# A helical minibinder for a Streptomyces anti-sigma factor antagonist

The target is an anti-sigma factor antagonist from Streptomyces, or possibly one domain of it. Its site is a mostly helical surface that mixes hydrophobic side chains with polar and charged ones.

Target sequence: MTDVPATLHLTVHHPRPGLAIATVAGDMDTRTADTLRREASGIIEQGCPHLVLDLAQVGFCDSAGLSALIGLWHATQALGGALGLADVPDRLMRMLVLTGVDAVLPVHANAAEALTTMTHGPSTSTAAHGSITHPSAGDGSGEPTGV

The binder is a three-helix miniprotein of 83 residues.

Starting sequence: VESPRERLREVWKNRDEGSEDFYEFQRAAMHALDEFFDEVDREEDLSEEERERREEEPEERYEEALEEFLERIERRRRRRRRR

Here is the predicted structure of the unmutated complex.
Amino acid sequence: MTDVPATLHLTVHHPRPGLAIATVAGDMDTRTADTLRREASGIIEQGCPHLVLDLAQVGFCDSAGLSALIGLWHATQALGGALGLADVPDRLMRMLVLTGVDAVLPVHANAAEALTTMTHGPSTSTAAHGSITHPSAGDGSGEPTGV
Amino acid sequence: VESPRERLREVWKNRDEGSEDFYEFQRAAMHALDEFFDEVDREEDLSEEERERREEEPEERYEEALEEFLERIERRRRRRRRR
Repeated sequence: MTDVPATLHLTVHHPRPGLAIATVAGDMDTRTADTLRREASGIIEQGCPHLVLDLAQVGFCDSAGLSALIGLWHATQALGGALGLADVPDRLMRMLVLTGVDAVLPVHANAAEALTTMTHGPSTSTAAHGSITHPSAGDGSGEPTGV
Repeated sequence: VESPRERLREVWKNRDEGSEDFYEFQRAAMHALDEFFDEVDREEDLSEEERERREEEPEERYEEALEEFLERIERRRRRRRRR
């Protein structure tokens, strides 16, 4: 019966095998970072190396929260997956930009967009024909009727 | 040519977790980030006159701290290879 618990909880669903979307609710700070790290790492280790964190219900965040996200990113990379963020609060977005972490931690407008990108776009597609760049569009190849 | 953001990006993308320079950089970045937000959070308590008297914005101070650290690491690496 504490009136001011440091609270954070995750609501998880699995739209496809190997990928989870976790909605994070609460604060991401020194008091809650361990909970975030522990619960999200559990999802990753249980067979979901691709994780989306939907942060629409996150209130405050600080560098401890960011450190937890960096650790989770490393965990997904170690399993050949990826970590994506959705609905990032302005304060966290500023943290990502200031530290340069936004270059390795994709940010999406919402969880549906993150799911679409991680299902259709990223590294695995580029390894095969998914990287079919369309150079004809900009390179003057004349594809409409070209040879 | 490397922008400051591209330098920071390369640090994160290089996952040499055993590197002493990487761990030192990560700690320095988190410390500087904490100081930045402590200062930003205090801005809401400052009068307009007090803000105008400041010589440097918090973001500039943050970036200077990181750049000084990156230069120190690079200088240290150059000395090790100077043979």

All structures and binding effects here are computed estimates, and only experiments could confirm them. Each mutant is compared with the parent sequence, meaning the best design so far, and its replacements are discarded unless it becomes the new parent. Replacements always refer to the binder.

## Helices 2 and 3 and their connecting loop

How would F37L+Y62H change the interaction with the target? It is predicted to weaken it. In the parent, F37 on helix 2 lies against target R91, R94 and M95, while Y62 on helix 3 touches target L98 and hydrogen-bonds to its backbone. Both replacements are smaller, which may loosen the fit, and the mutant has no reliable docking position.

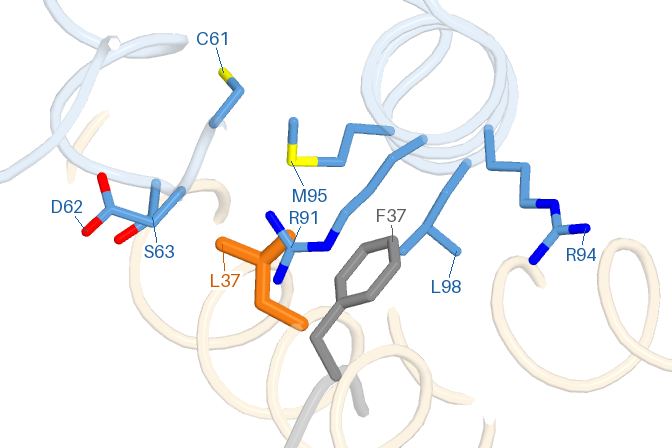
F37L near target R91, R94 and M95, with the old side chain gray, the new one orange and target residues blue. Dashes in these pictures mark polar contacts in a single prediction; the description keeps to bonds found in a majority of the models.

What would you expect R5E+L8E+D41N+Y62L to do to binding strength, if anything? Probably weaken it greatly, by the prediction. No convincing complex emerges. L8E puts charge where leucine meets target T99, D41N gives up the salt bridge to target R91, and Y62L removes a hydrogen-bonding group. R5 has no steady contact to lose. Any of the four could contribute.

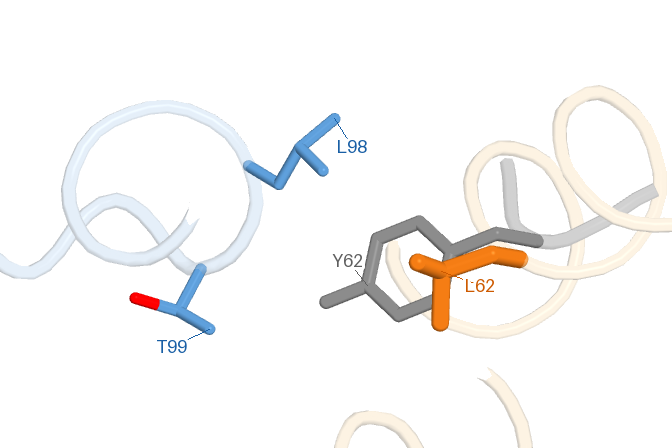
Y62L beside target L98 and T99.

Could S47P weaken the interaction? Unlikely; it is predicted to strengthen it, and this mutant becomes the parent. Neither residue in this loop position holds a target contact. Elsewhere, binder R9 gains contact with target G100, and Y62 loses its hydrogen bond. Proline may stiffen the loop, but the contacts do not explain the gain.

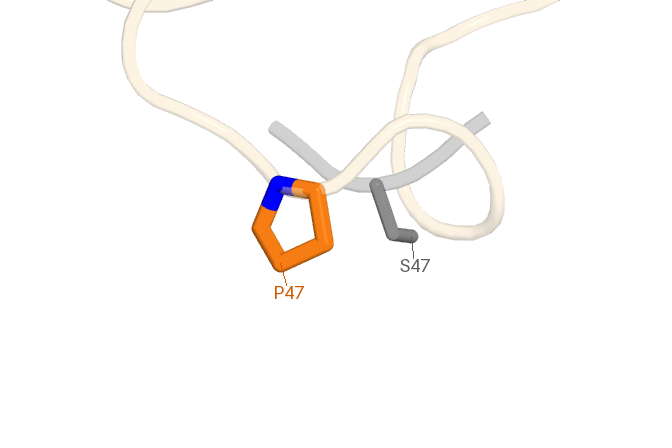
S47P, with the old binder overlaid on the new pose and no target residue close enough to draw.

How would Y62H alone change the interaction? It is predicted to weaken it greatly. Y62 now rests against target L98 and T99, and with histidine the binder finds no dependable placement. In this parent, the shorter, more polar ring may cover those residues less well.

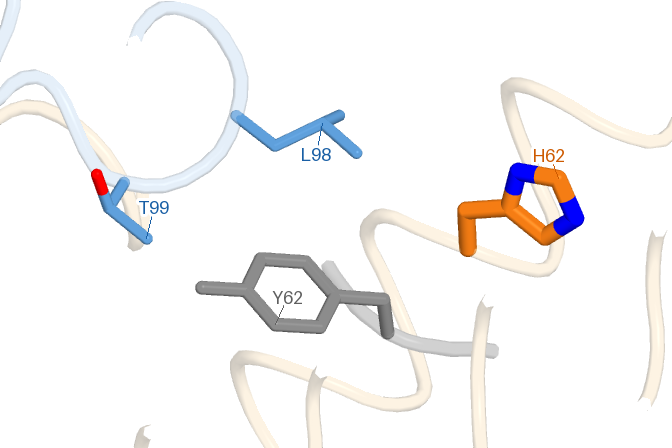
Y62H beside target L98 and T99.

## Helix 2 and the side facing target W73 and H74

What would you expect from G18P+F22I+M30Q+D41F? Probably much weaker binding, according to the model. In the parent, F22 touches target H74, M30 lies across target S63, L66 and S67, and D41 pairs with target R91. The mutant trades away a ring, a hydrophobic side chain and a charge, while proline constrains a loop away from the target. Its docking is uncertain, and no single cause can be picked out.

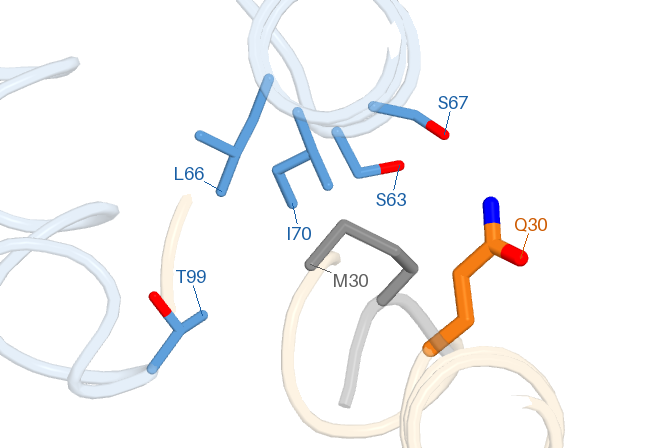
M30Q overlaid on the parent's pose, near target S63, L66 and S67.

Could R5M+K13E+M30I+R81H weaken the interaction? Yes, it likely does in the model. I30 keeps target L66 but loses S63 and S67, perhaps because branched isoleucine reaches less far. E13 only grazes target A103 and V104, whereas K13 rests on A103. Position 5 moves from target V97 to L98, and position 81 stays out of contact. A new contact from binder A29 to target T99 and the restored Y62 hydrogen bond apparently do not compensate.

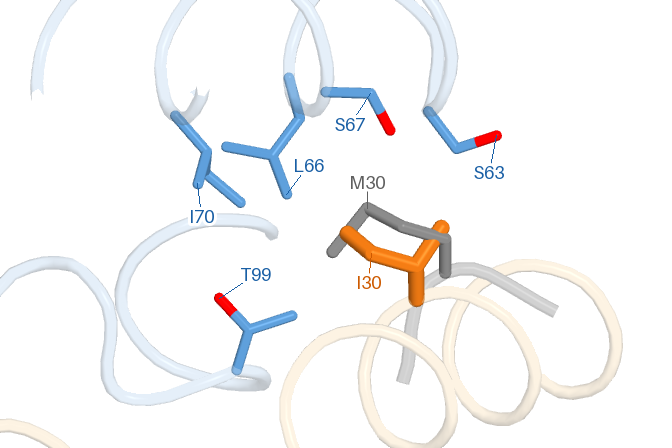
M30I near target S63, L66 and S67.

How would K13R+E17K+F36L+F37Y change the interaction? It is expected to weaken it greatly. The parent's F36 and F37 together cover target R91, R94, M95 and L98. Shrinking one and adding a hydroxyl to the other may spoil that largely nonpolar fit. However, K13 and E17, which touch target A103 and H74 respectively, also change, and no trustworthy pose is available to separate the effects.

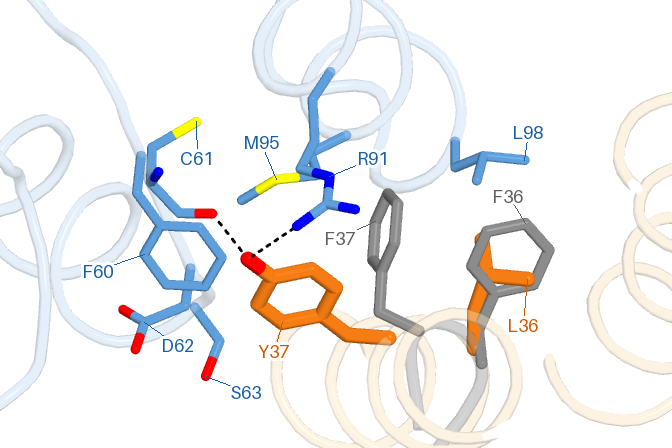
F37Y and F36L near target R91, M95 and L98.

What would you expect E17Q to do to binding, if anything? Probably weaken it, by the calculation. This loop residue moves from target H74 to W73, while binder R15 loses W73 and Y62 regains its hydrogen bond. Glutamine is nearly the same size as glutamate, so the negative charge may help position the loop.

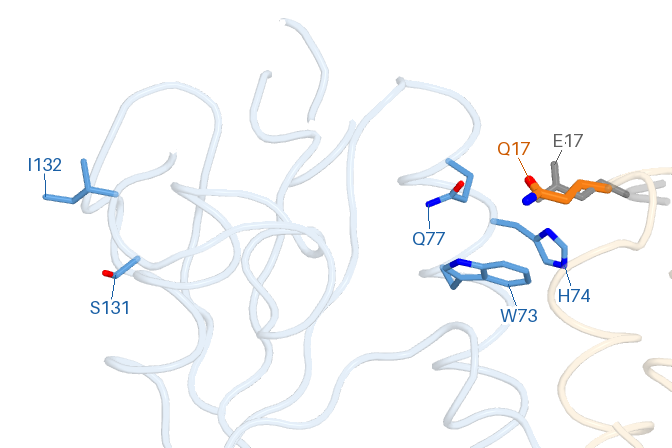
E17Q near target W73 and H74.

Could R5L+R9Y+K13L+D16N weaken the interaction? Yes, it is predicted to weaken it greatly. Helix 1 loses three positive charges, including R9, which touches target G100 and A103 and forms a salt bridge with D102. R5 and K13 meet target V97 and A103, while D16 has no steady partner. The mutant lacks a settled pose, possibly because this edge suits long basic side chains.

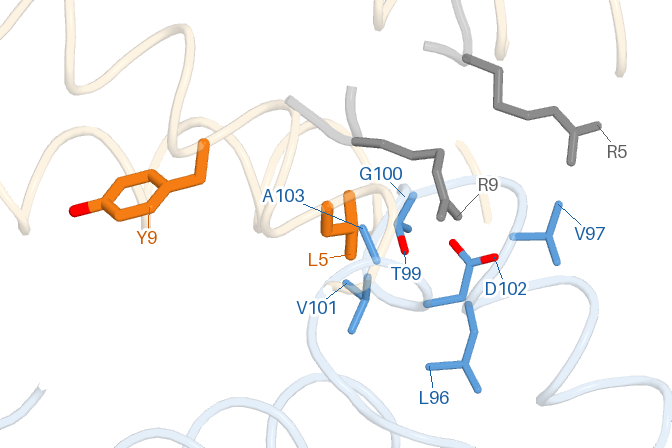
R9Y and R5L overlaid on the parent's pose, near target V97, G100, D102 and A103.

How would R15P+E17P+D41E+Y62H change the interaction? It is computed to weaken it. P15 only brushes target W73 and H74, where R15 rests on W73, and P17 loses target H74. E41 scarcely reaches target R91, so the salt bridge goes. H62 does touch target L98 and hydrogen-bonds to its backbone, suggesting that histidine can fit there even though the combination loses ground.

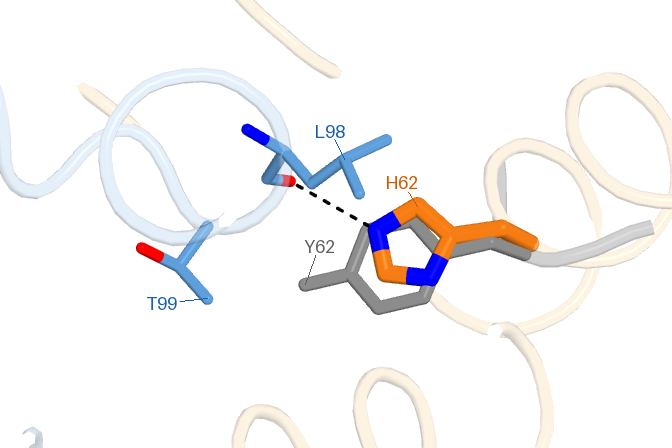
Y62H beside target L98 and T99.

What would you expect from S19N+L33F? Probably far weaker binding, by the prediction. S19 makes no lasting target contact, but L33 nestles among target S63, M95, L98 and T99. The mutant cannot be placed with confidence. An oversized ring in that space is the likelier cause, though L33F is not tested alone.

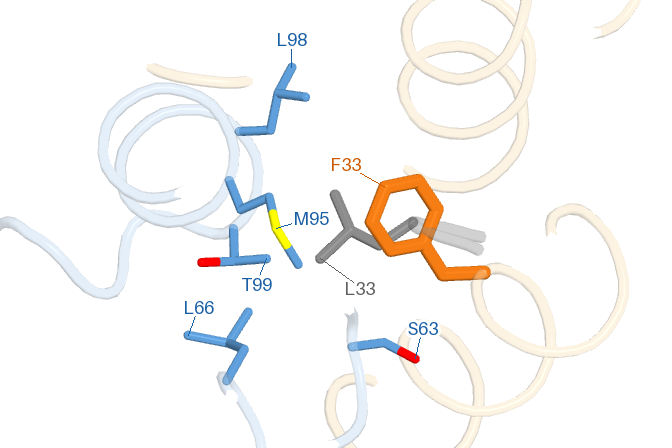
L33F among target S63, M95, L98 and T99.

Could Q26L weaken the interaction? Yes, the predicted weakening is large. Q26 on helix 2 hydrogen-bonds to target H74, which a leucine side chain cannot do. This single replacement leaves the docking unresolved, suggesting that the polar amide helps orient the helix.

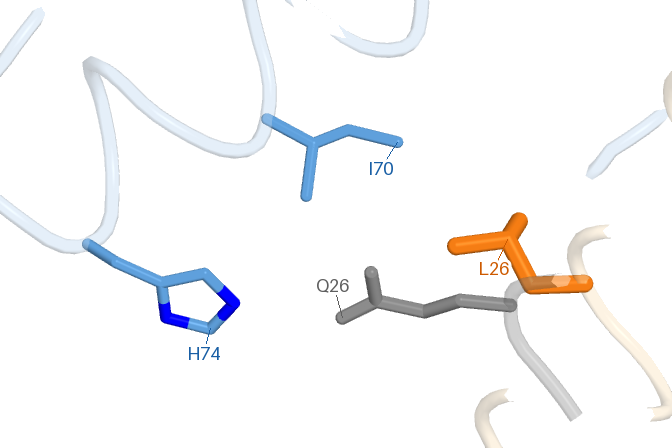
Q26L near target I70 and H74.

How would D16N+E17K change the interaction? It is predicted to weaken it. Position 16 stays out of contact, and K17 loses the contact E17 makes with target H74. Binder R15 picks up H74, but the salt bridge from binder E59 to target R94 disappears. As with E17Q, the loop may prefer its negative charge.

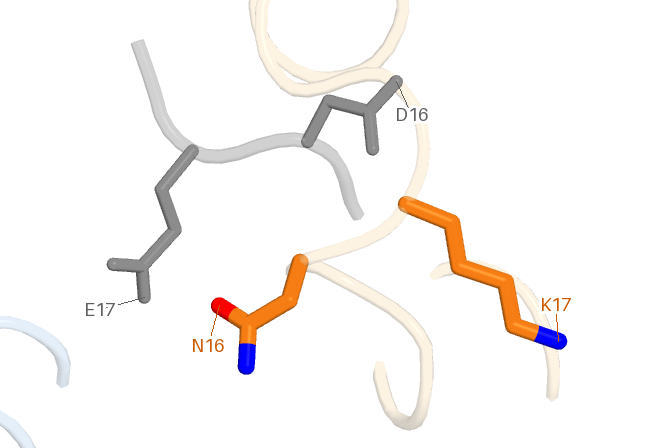
E17K and D16N, with the old binder overlaid on the new pose and no target residue close enough to draw.

## Around target R91, L98 and G100

What would you expect N14D+D41E+R54L+P58F to do to binding? Probably strengthen it, by the prediction, so this mutant becomes the parent. F58 adds a hydrophobic contact with target L98 that P58 lacks, and E41 preserves the salt bridge to target R91. Positions 14 and 54 remain out of contact.

The binder also shifts. L8 meets target G100, while R15 and the backbone of W12 engage target H74. R9 and W12 let go of target G100, and R9 loses its salt bridge to target D102. F58 is a plausible contributor, and removing proline may also steady helix 3, but the credit belongs to the set.

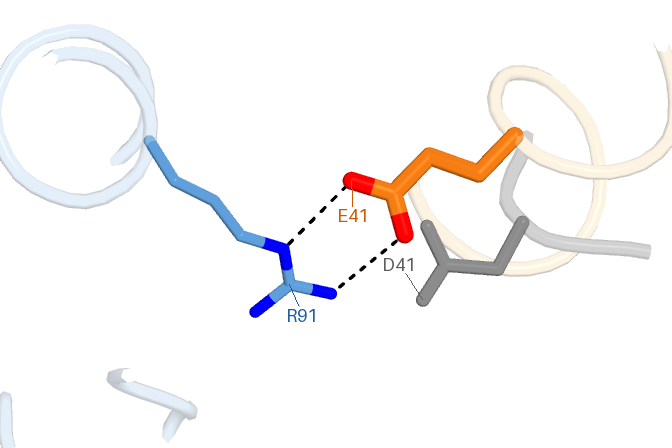
D41E beside target R91.

Could L33R weaken the interaction? Yes, it is expected to weaken it greatly. L33 sits against target M95, L98 and T99, and arginine yields no credible docking. Burying a long, charged side chain there is probably costly. Together with the L33F mutant, this points to a compact hydrophobic residue.

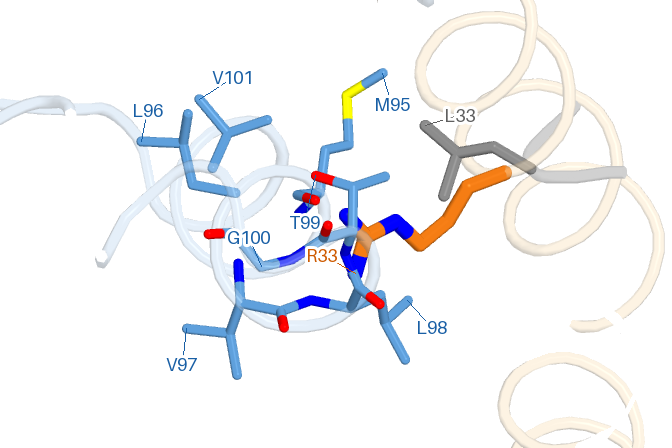
L33R overlaid on the parent's pose, near target M95, L98 and T99.

How would L8V+R9E+F22E+Y62A change the interaction? It is predicted to weaken it greatly, leaving no well-defined complex. In the parent, L8 touches target G100, R9 touches target V104 and bonds to the A103 backbone, F22 meets target H74, and Y62 rests on target T99 and bonds to its backbone. Losing two rings and reversing a charge may each matter, so little can be concluded about valine.

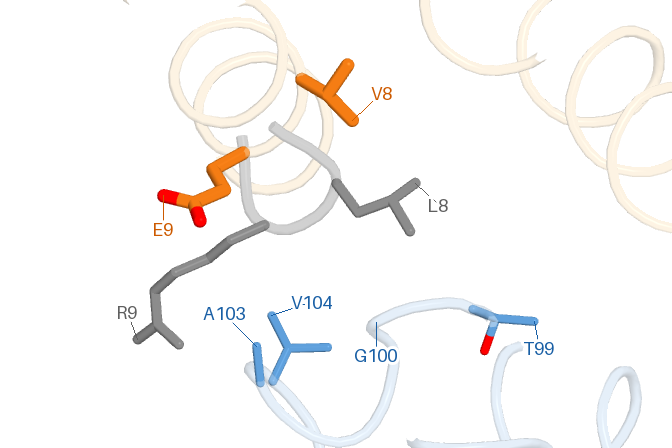
R9E and L8V overlaid on the parent's pose, near target G100, A103 and V104.

What would you expect from L8A+Y62H? Probably stronger binding, according to the model, and this mutant becomes the parent. A8 still touches target G100, H62 keeps both the contact and the backbone hydrogen bond with target T99, and binder R5 gains target A103. Y62H alone fares badly in an earlier parent, so its effect seems to depend on context. The shifted pose, the neighboring F58 or the smaller A8 may accommodate it.

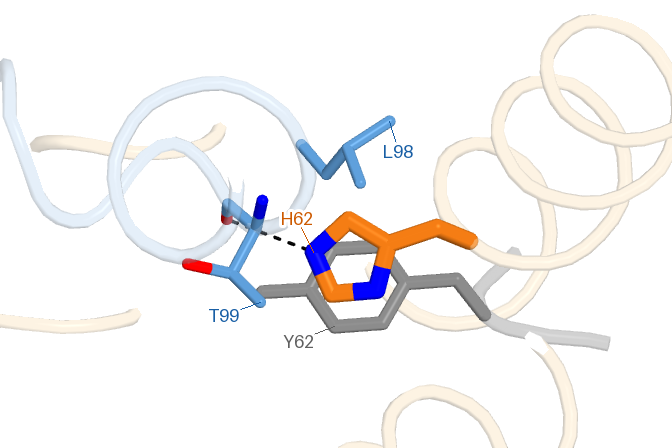
Y62H beside target L98 and T99.

Could Q26E+F36E+F37I+E55D weaken the interaction? Yes, the computed loss is large, and the docking becomes unreliable. F36E puts charge against target L98, and F37I removes the ring spanning target R91, R94, M95 and L98. Q26E charges a hydrogen-bond partner of target S67, while E55D shortens the acid paired with target R94. Losing both rings is a plausible, but not isolated, cause.

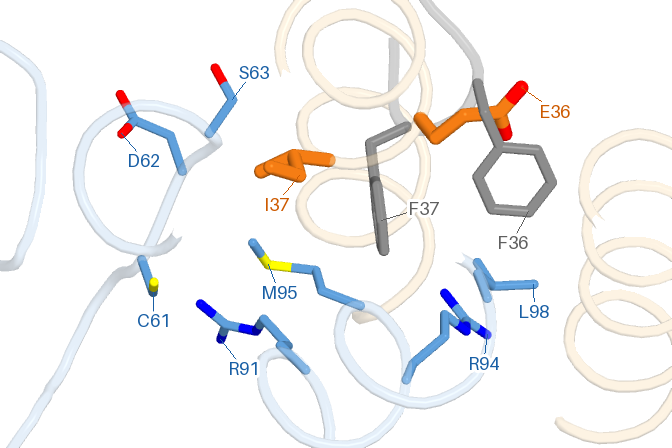
F37I and F36E near target R91, R94, M95 and L98.

How would A8G+E41D change the interaction? It is predicted to weaken it greatly. D41 keeps the salt bridge to target R91, but G8 loses target G100. Binder R5 loses target A103, and R9 loses both target V104 and its bond to the A103 backbone; K13 gains target V104. Since the losses cluster on helix 1, glycine's missing methyl group and poor helix propensity are the likelier explanation.

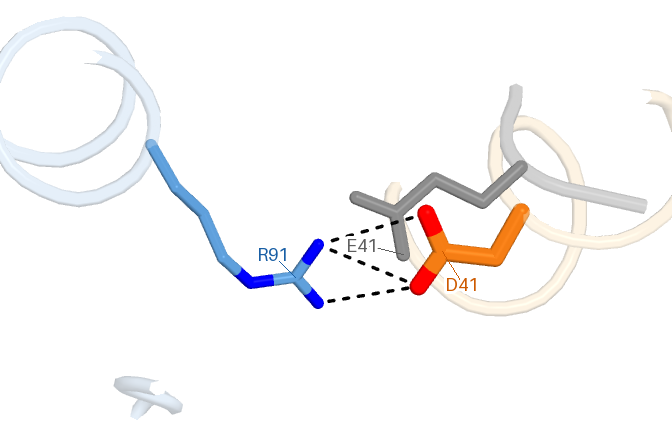
E41D beside target R91.

## The interface as a whole

The best design carries L8A+N14D+D41E+S47P+R54L+P58F+Y62H. It is predicted to bind far better than the starting design, with a confidently modelled interface.

Final sequence: VESPRERAREVWKDRDEGSEDFYEFQRAAMHALDEFFDEVEREEDLPEEERERLEEEFEERHEEALEEFLERIERRRRRRRRR

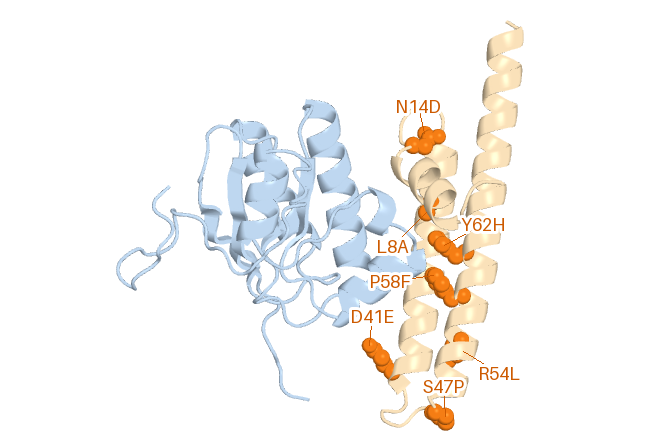
The final complex, with the target pale blue, the binder pale orange and side chains that differ from the start as orange spheres.

The predictions favor a hydrophobic center over target M95, L98 and T99, formed by a compact binder L33 and aromatic F36, F37 and F58. Binder M30 extends it to target L66. Binder W12 covers target I70, V101 and V104 and bonds to the T99 backbone, though it is never varied.

Around that center, they favor matched polar groups: binder Q26 and D34 hydrogen-bonding to target S67 and S63, acidic E41 and E55 facing target R91 and R94, and basic R5 and R9 along target D102 and A103. Alanine suits binder position 8 against target G100, alongside a hydrogen-bonding histidine at 62 in the final pose. Proline is favored at binder loop position 47.

The predictions argue against charge or extra bulk at binder position 33, leucine at 26 and loss of the acid at 17. Less directly, because they come with other replacements, glycine at 8 and changes to the phenylalanines at 36 and 37 also look best avoided.